Student: The target is a PG0870-related protein from Bacteroides.

Target sequence: MEKEYRYSLDNRRGANFIHICPNCGKRKFKRYIDNTTMEYIAEDVGKCNRLIKCGFHKPPKVHFQEHPEEKTKRNELYRKKKATKIPN

Starting minibinder: SILQALIDIAEELGDHDLYNLAQDLKVFMREVRQGNKLVSLADVEEDAEDMIDDVNAELASGKASEEQRRLYRRFKRLLKRLIAMIRAA

The predicted pose of the binder on its target:
């Protein structure tokens, strides 16, 4: 079994899940998801699939270093969701 | 098929980046065939060309074993065949 990660690259495949890269402008960018909310973190938080010609990668850690207040808000939401289960 | 062979080789290499790119390429090609307007044969060709650059960089790094180098070269040959097929269409 693999460990559950709070933040991960969107592993869904298909054209609906590839986005415009903020560095190279090509539609080659996979974004990071907050697995607590199942929402993308930010439009520039992701990894470009053009590994050599572009290489842009902004992981969640870097984003939250720039936005520490957002990290605090997400940690509060995370604690609430872990303490509260959605009924059947 | 060429796309499945690419996936199998990337898996044997243990190259997670190429594996995910090859899996995406297979899905994109299926979507093109199904008429999905968000992806075109030109997009698939461009992705294949970028992947050739990735393989060339990996081979140039000197990190691959002789067995891995054979697999990377086979992967690249398949990408070139895919590009040729797309251009002929």
């Amino acid at each position: 079994m693999e460990k559950e990660y709070r933040y991960s690259l969107d592993n869904r495949r298909g054209a609906n899940f590839i986005h415009i890269c903020p560095n190279c402008g090509k539609r080659k960018f996979k974004r990071y998801i907050d697995n607590t909310t199942m929402e993308y973190i930010a439009e520039d938080v992701g990894k470009c699939n053009r590994l050599i010609k572009c290489g842009f990668h902004k992981p969640p850690k870097v984003h939250f270093q720039e936005h520490p207040e957002e990290k605090t808000k997400r940690n509060e939401l995370y604690r609430k969701k872990k303490a509260t289960k959605i009924p059947n | 098929s060429i796309l499945q062979a690419l996936i199998d080789i990337a898996e044997e290499l243990g190259d997670h980046d190429l594996y995910n790119l090859a899996q995406d390429l297979k899905v994109f090609m299926r979507e093109v065939r199904q008429g999905n307007k968000l992806v075109s044969l030109a997009d698939v060709e461009e992705d294949a060309e970028d992947m050739i650059d990735d393989v060339n960089a990996e081979l140039a790094s000197g990190k691959a074993s002789e067995e891995q180098r054979r697999l990377y070269r086979r992967f690249k040959r398949l990408l070139k065949r895919l590009i040729a097929m797309i251009r002929a269409a």

Tutor: Every structure and binding outcome here is a computational prediction, not an assay result.

Student: What does the first trial, E31→V with D50→W in the binder, do?

Tutor: It is predicted to weaken binding greatly. E31, in the binder's second helix, lies against target G14 and hydrogen-bonds to the backbone of target A15. D50, in its third helix, forms salt bridges with target R50 and K53. Valine cannot make that hydrogen bond, and tryptophan is bulky and uncharged. The variant has no reliable placement, so its new contacts are unknown.

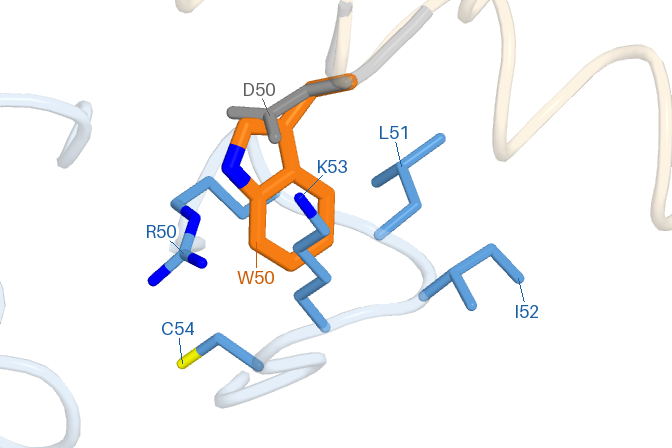
D50→W overlaid on the earlier pose near target R50 and K53, with the old side chain gray, the new one orange and target residues blue. Throughout, dashed lines are the polar contacts of just the one model drawn; the text follows the consensus of the predictions, so the two can differ.

Student: And E31→Q with L38→F?

Tutor: That ranks worse than the starting design. Q31 keeps both of the glutamate's contacts. The binder's loop residue L38 rests on target A15 and N16 and makes a backbone hydrogen bond with target R27, whereas F38 only grazes them. The ring may fit poorly, though the lost charge at 31 could also matter.

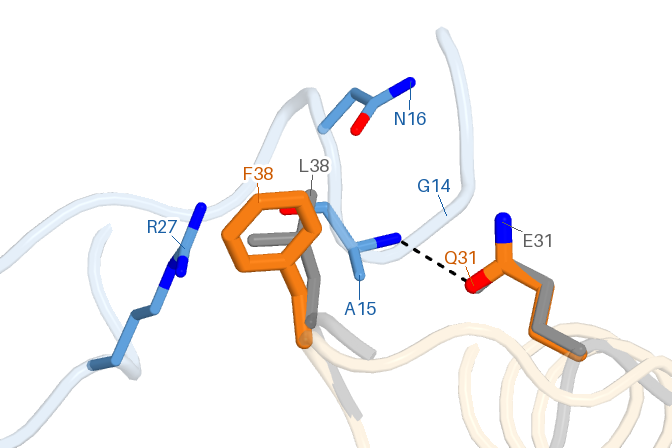
L38→F and E31→Q beside target G14, A15, N16 and R27.

Student: What about Q23→L, D50→N, D53→E and D54→N?

Tutor: This variant is expected to be a stronger binder and becomes the best design so far. L23 still lies against target R13, and N54 against target L51. N50 gives up its salt bridges, and binder E46 stops packing against target K26. The longer E53 keeps its salt bridge to target K53 and adds packing against that lysine and target I52. Less crowding of negative charge on the third helix may help, but no mutation is tested alone.

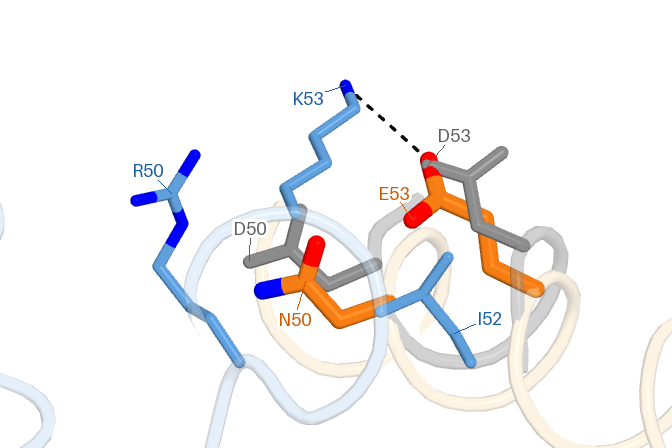
D53→E and D50→N facing target R50, I52 and K53.

Student: From there, how do D47→F and N54→H fare?

Tutor: They rank far worse, with no dependable binding position. Phenylalanine removes binder D47's salt bridge to target K28, while histidine puts a ring where N54 meets target L51. Lost charge pairing and extra bulk are both plausible causes.

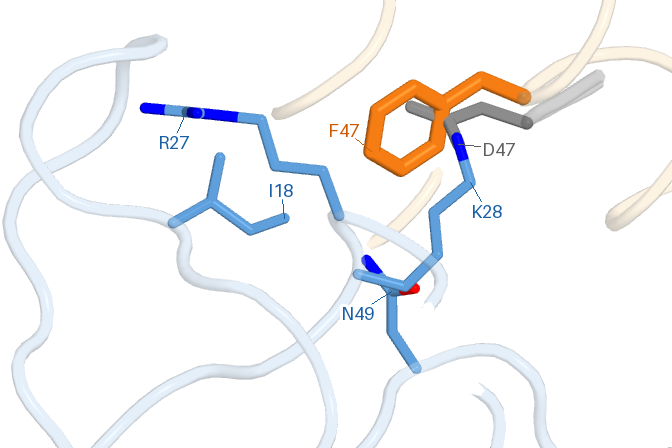
D47→F near target I18, R27, K28 and N49.

Student: What happens with L23→G, F28→V, E31→T and E46→R?

Tutor: Together they are predicted to destabilize the complex severely, leaving its arrangement uncertain. The first three shrink side chains that cover target R13, G14, A15 and I18. Binder E46 pairs with target K26 and K28, which would probably repel an arginine.

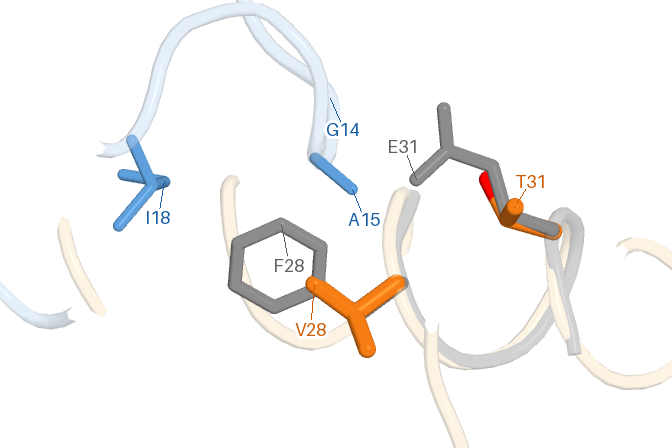
F28→V and E31→T overlaid on the earlier pose near target G14, A15 and I18.

Student: And N36→Q with E53→R?

Tutor: A much weaker binder is expected, and no clear pose emerges. N36, in the binder's loop, only brushes target A15. The likelier cause is the charge reversal at binder position 53, which sets a positive side chain opposite target K53.

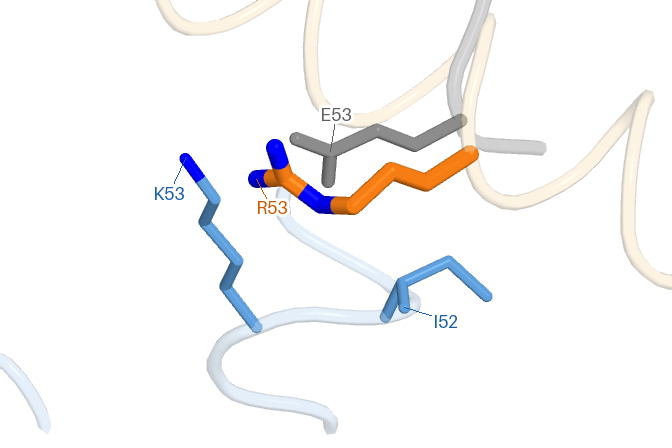
E53→R overlaid on the earlier pose beside target I52 and K53.

Student: How about N20→D and L21→Q, in the second helix?

Tutor: The pair ranks worse. D20 keeps a backbone hydrogen bond with target R13 and trades the other hydrogen bond for salt bridges to target R13 and K30. Q21 meets target N49 as leucine does. Binder N50 gains contacts with target N49 and R50, while binder E53 leaves target I52. These contacts don't readily explain the decline; extra salt bridges are no guarantee of improvement.

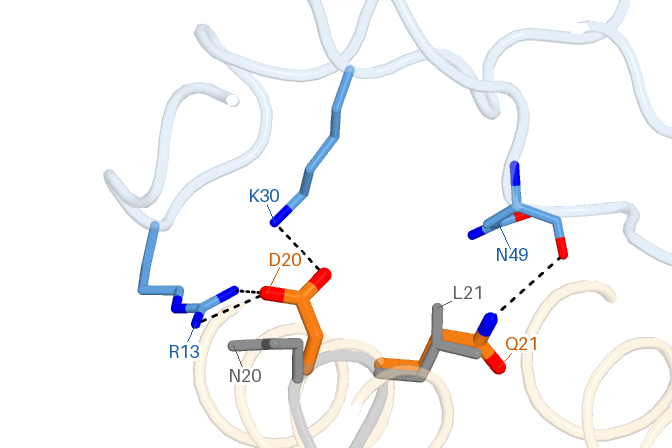
N20→D and L21→Q with target R13, K30 and N49.

Student: What do E53→D and N54→T do?

Tutor: They are predicted to stabilize the complex, and both carry forward into the best design so far. D53 no longer packs against target K53 but retains the salt bridge and the contact with target I52. T54 only skims target L51 and I52, where asparagine rests on L51. The contacts offer no obvious reason for the gain.

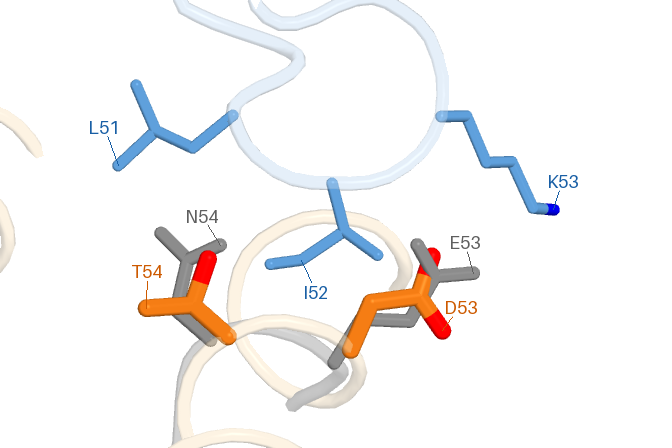
E53→D and N54→T next to target L51, I52 and K53.

Student: On that design, what about F28→T and E46→L?

Tutor: Predicted binding weakens sharply, and the binder's position becomes unclear. Threonine is too small to replace the F28 ring against target G14 and I18, and leucine cannot form salt bridges with target K26 and K28. Either loss could be responsible.

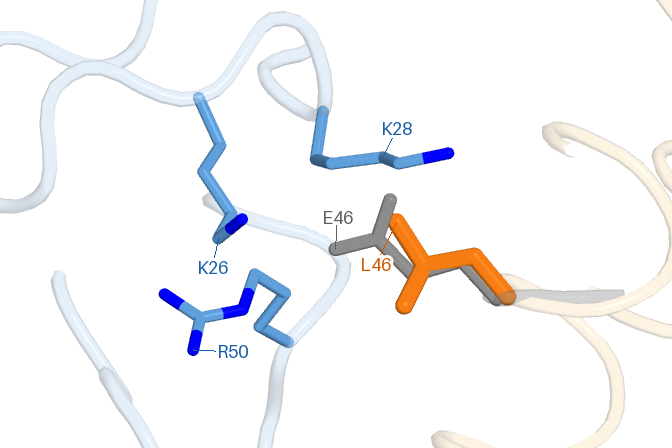
E46→L overlaid on the earlier pose near target K26, K28 and R50.

Student: And H16→P, L23→Q, F28→E and E58→Q?

Tutor: This is expected to be a weaker binder. Binder positions 16 and 58 make no lasting target contact before or after, and Q23 still meets target R13. E28 loses the ring's contacts with target G14 and I18. Binder L38 gains contact with target A15, but binder D43 loses its backbone hydrogen bond with target K28. Losing the ring seems the likeliest cause.

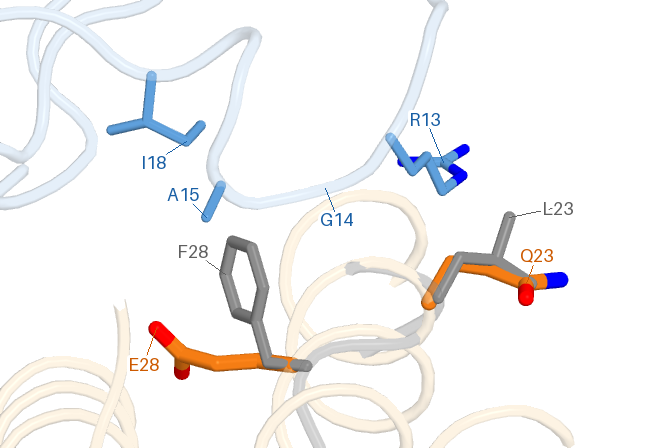
F28→E and L23→Q near target R13, G14, A15 and I18.

Student: How does the set L38→I, D43→N, E46→Q and A57→S rank?

Tutor: Far worse, without a trustworthy pose. The amides neutralize two binder acids that engage target K28, one of which also reaches target K26. That probably costs attraction, although the set also alters the loop beside target R27 and makes the contact with target I52 more polar.

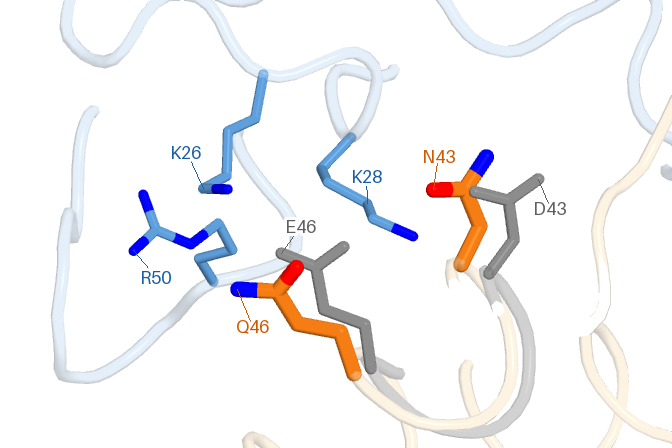
E46→Q and D43→N overlaid on the earlier pose near target K26, K28 and R50.

Student: What comes of V27→D, F28→E, D53→E and T54→D?

Tutor: They are predicted to destabilize the complex greatly, and no convincing arrangement appears. Acids replace binder V27, which lies along target R13, and binder F28, while another lands near target L51 and I52. Even on a positively charged surface, nonpolar spots probably need nonpolar cover. E53 is a less likely cause, since an earlier improved design carries it.

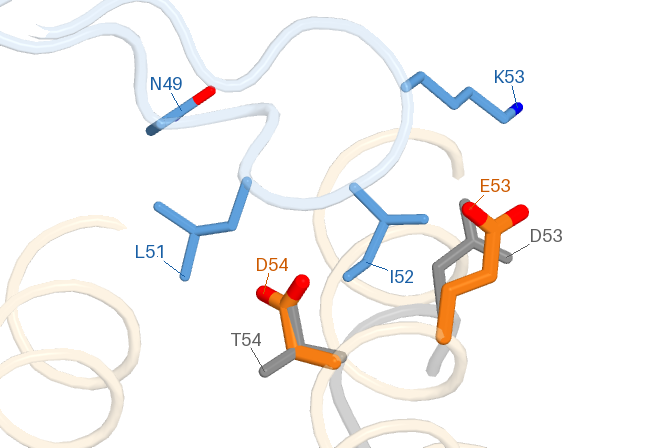
D53→E and T54→D near target N49, L51, I52 and K53.

Student: And L21→M, D24→F, E46→L and N50→H?

Tutor: These rank much worse, with the placement unresolved. Losing binder D24 and E46 removes the acids that pair with target R13, K30, K26 and K28. That seems more disruptive than methionine beside target N49, though histidine may also crowd target R50.

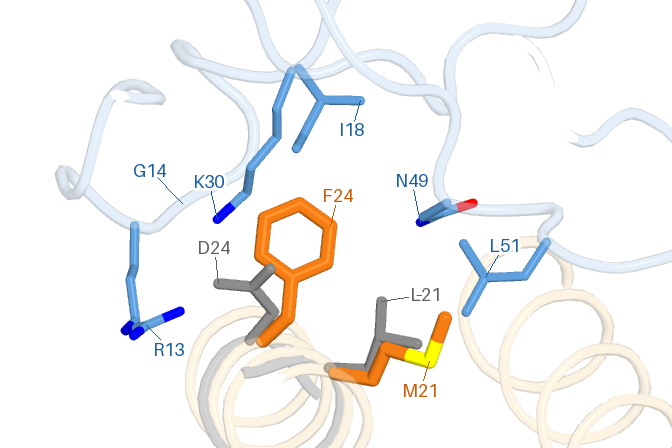
D24→F and L21→M overlaid on the earlier pose near target R13, K30 and N49.

Student: What about L23→I, E31→D, L38→I and E46→Y?

Tutor: The variant is expected to be a far weaker binder and has no settled pose. Tyrosine cannot replace E46's charge opposite target K26 and K28. The subtler changes may count too: aspartate might not reach the target A15 backbone, and isoleucine reshapes the side chains near target R13 and R27.

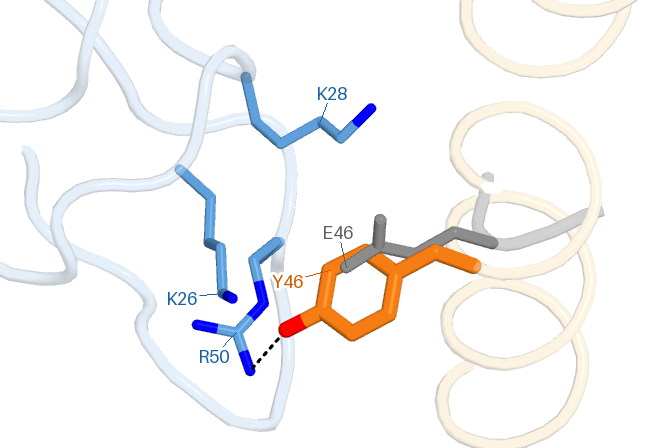
E46→Y beside target K26, K28 and R50.

Student: How do N20→Y, V27→H, N50→Y and T54→Y fare?

Tutor: They are predicted to weaken binding substantially, with no credible placement. Rings replace compact side chains around target R13 and along target R50, L51 and I52. Crowding is plausible, and N20's hydrogen bonding to target R13 may suffer too.

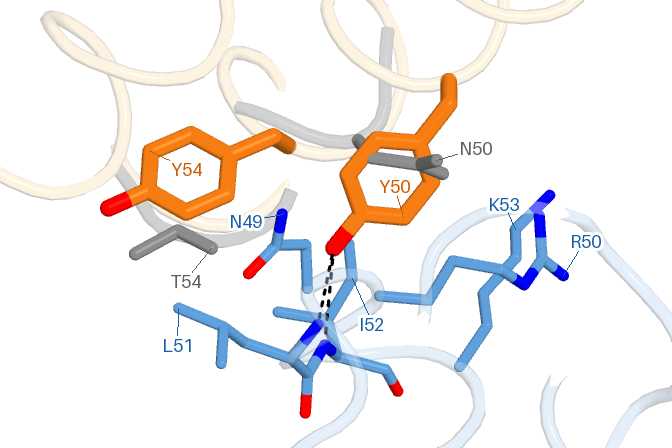
N50→Y and T54→Y along target N49, R50, L51, I52 and K53.

Student: And L23→I, D24→N, L38→V and T54→S?

Tutor: That set ranks far worse and gives no reliable complex. Asparagine is about the size of binder D24 but cannot form its salt bridges with target R13 and K30, which suggests the charge matters. The changes near target R13, R27 and L51 may contribute.

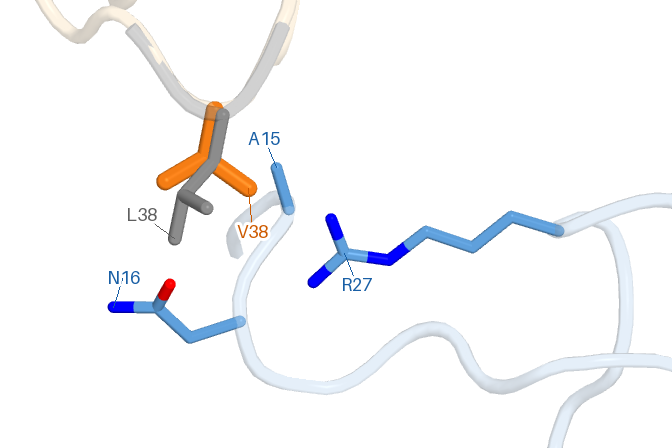
L38→V near target A15, N16 and R27.

Student: What happens with V27→S and F28→M?

Tutor: The pair is predicted to destabilize the complex markedly. S27 still meets target R13, but M28 loses target G14 and only grazes target I18. Binder D24 and L38 gain packing against target R13 and A15, respectively, while binder D43 loses its hydrogen bond with target K28. Being hydrophobic may not suffice at binder position 28; the ring's shape seems to matter.

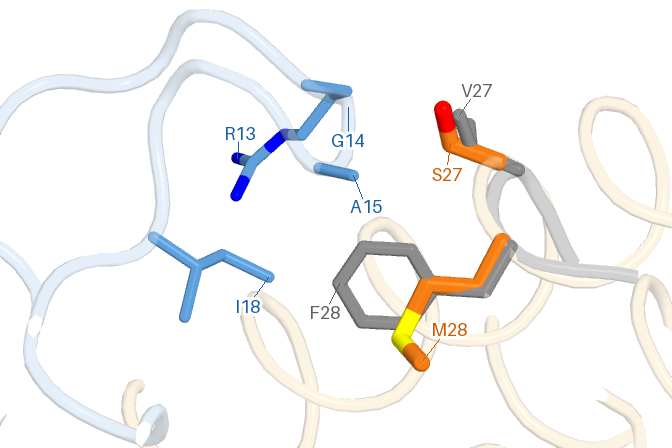
F28→M and V27→S beside target R13, G14, A15 and I18.

Student: What about L23→A, F28→M, L38→N and D53→L?

Tutor: Much weaker binding is predicted, and the pose is uncertain. The binder has less side chain to cover target R13, no ring against target G14 and I18, a more polar loop beside target R27, and no acid for target K53. These effects cannot be separated.

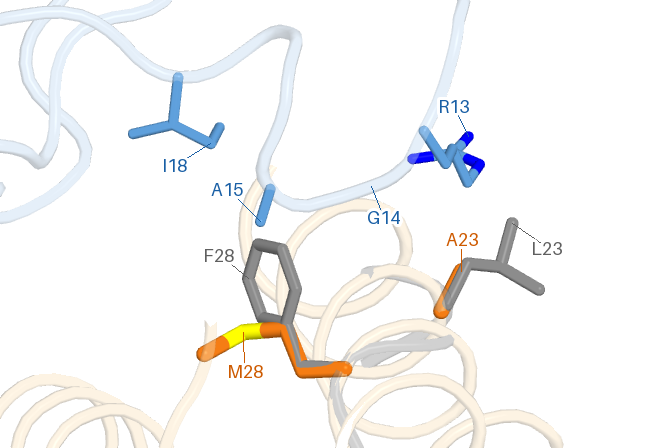
F28→M and L23→A overlaid on the earlier pose near target R13, G14, A15 and I18.

Student: And D47→Y with D53→Y?

Tutor: They rank far worse, with no well-defined complex. Bulky, neutral tyrosines replace the aspartates that pair with target K28 and K53, probably costing both attraction and fit.

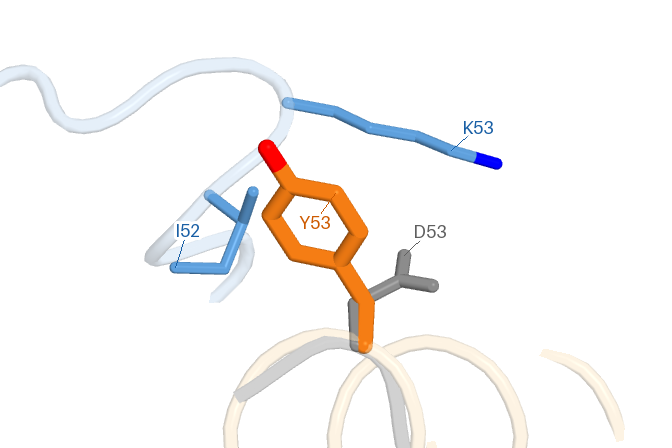
D53→Y next to target I52 and K53.

Student: Which design is best overall?

Tutor: The one from the eighth trial, which ranks far better than the start and has a confidently predicted interface. It carries Q23→L, D50→N and D54→T, with position 53 back at aspartate.

Final design: SILQALIDIAEELGDHDLYNLALDLKVFMREVRQGNKLVSLADVEEDAENMIDTVNAELASGKASEEQRRLYRRFKRLLKRLIAMIRAA

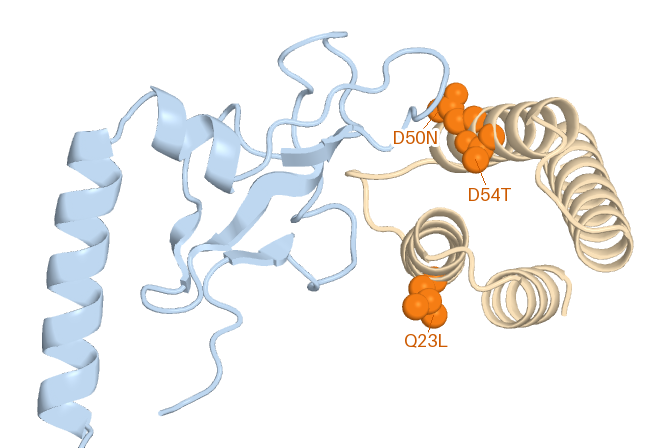
The final complex, with the target pale blue, the binder pale orange and side chains that differ from the start as orange spheres.

Student: So what does this target want from a binder?

Tutor: The predictions favor acids placed opposite its positive residues: binder D24 for target R13 and K30, binder E46 for target K26 and K28, binder D47 for target K28, and binder D53 or E53 for target K53. Binder D17, never varied, pairs with target K47.

They also favor close-fitting cover: binder F28's ring on target G14 and I18, and binder L23 and V27 along target R13. Binder N20, E31, L38 and D43 supply hydrogen bonds with target R13, A15, R27 and K28, respectively. Compact, neutral, polar side chains suit binder positions 50 and 54.

Since mutations always come in groups, each preference is an inference. The predictions argue against neutralizing or reversing the paired acids, replacing binder F28, putting rings at binder positions 50 and 54, and adding acids over the target's nonpolar spots.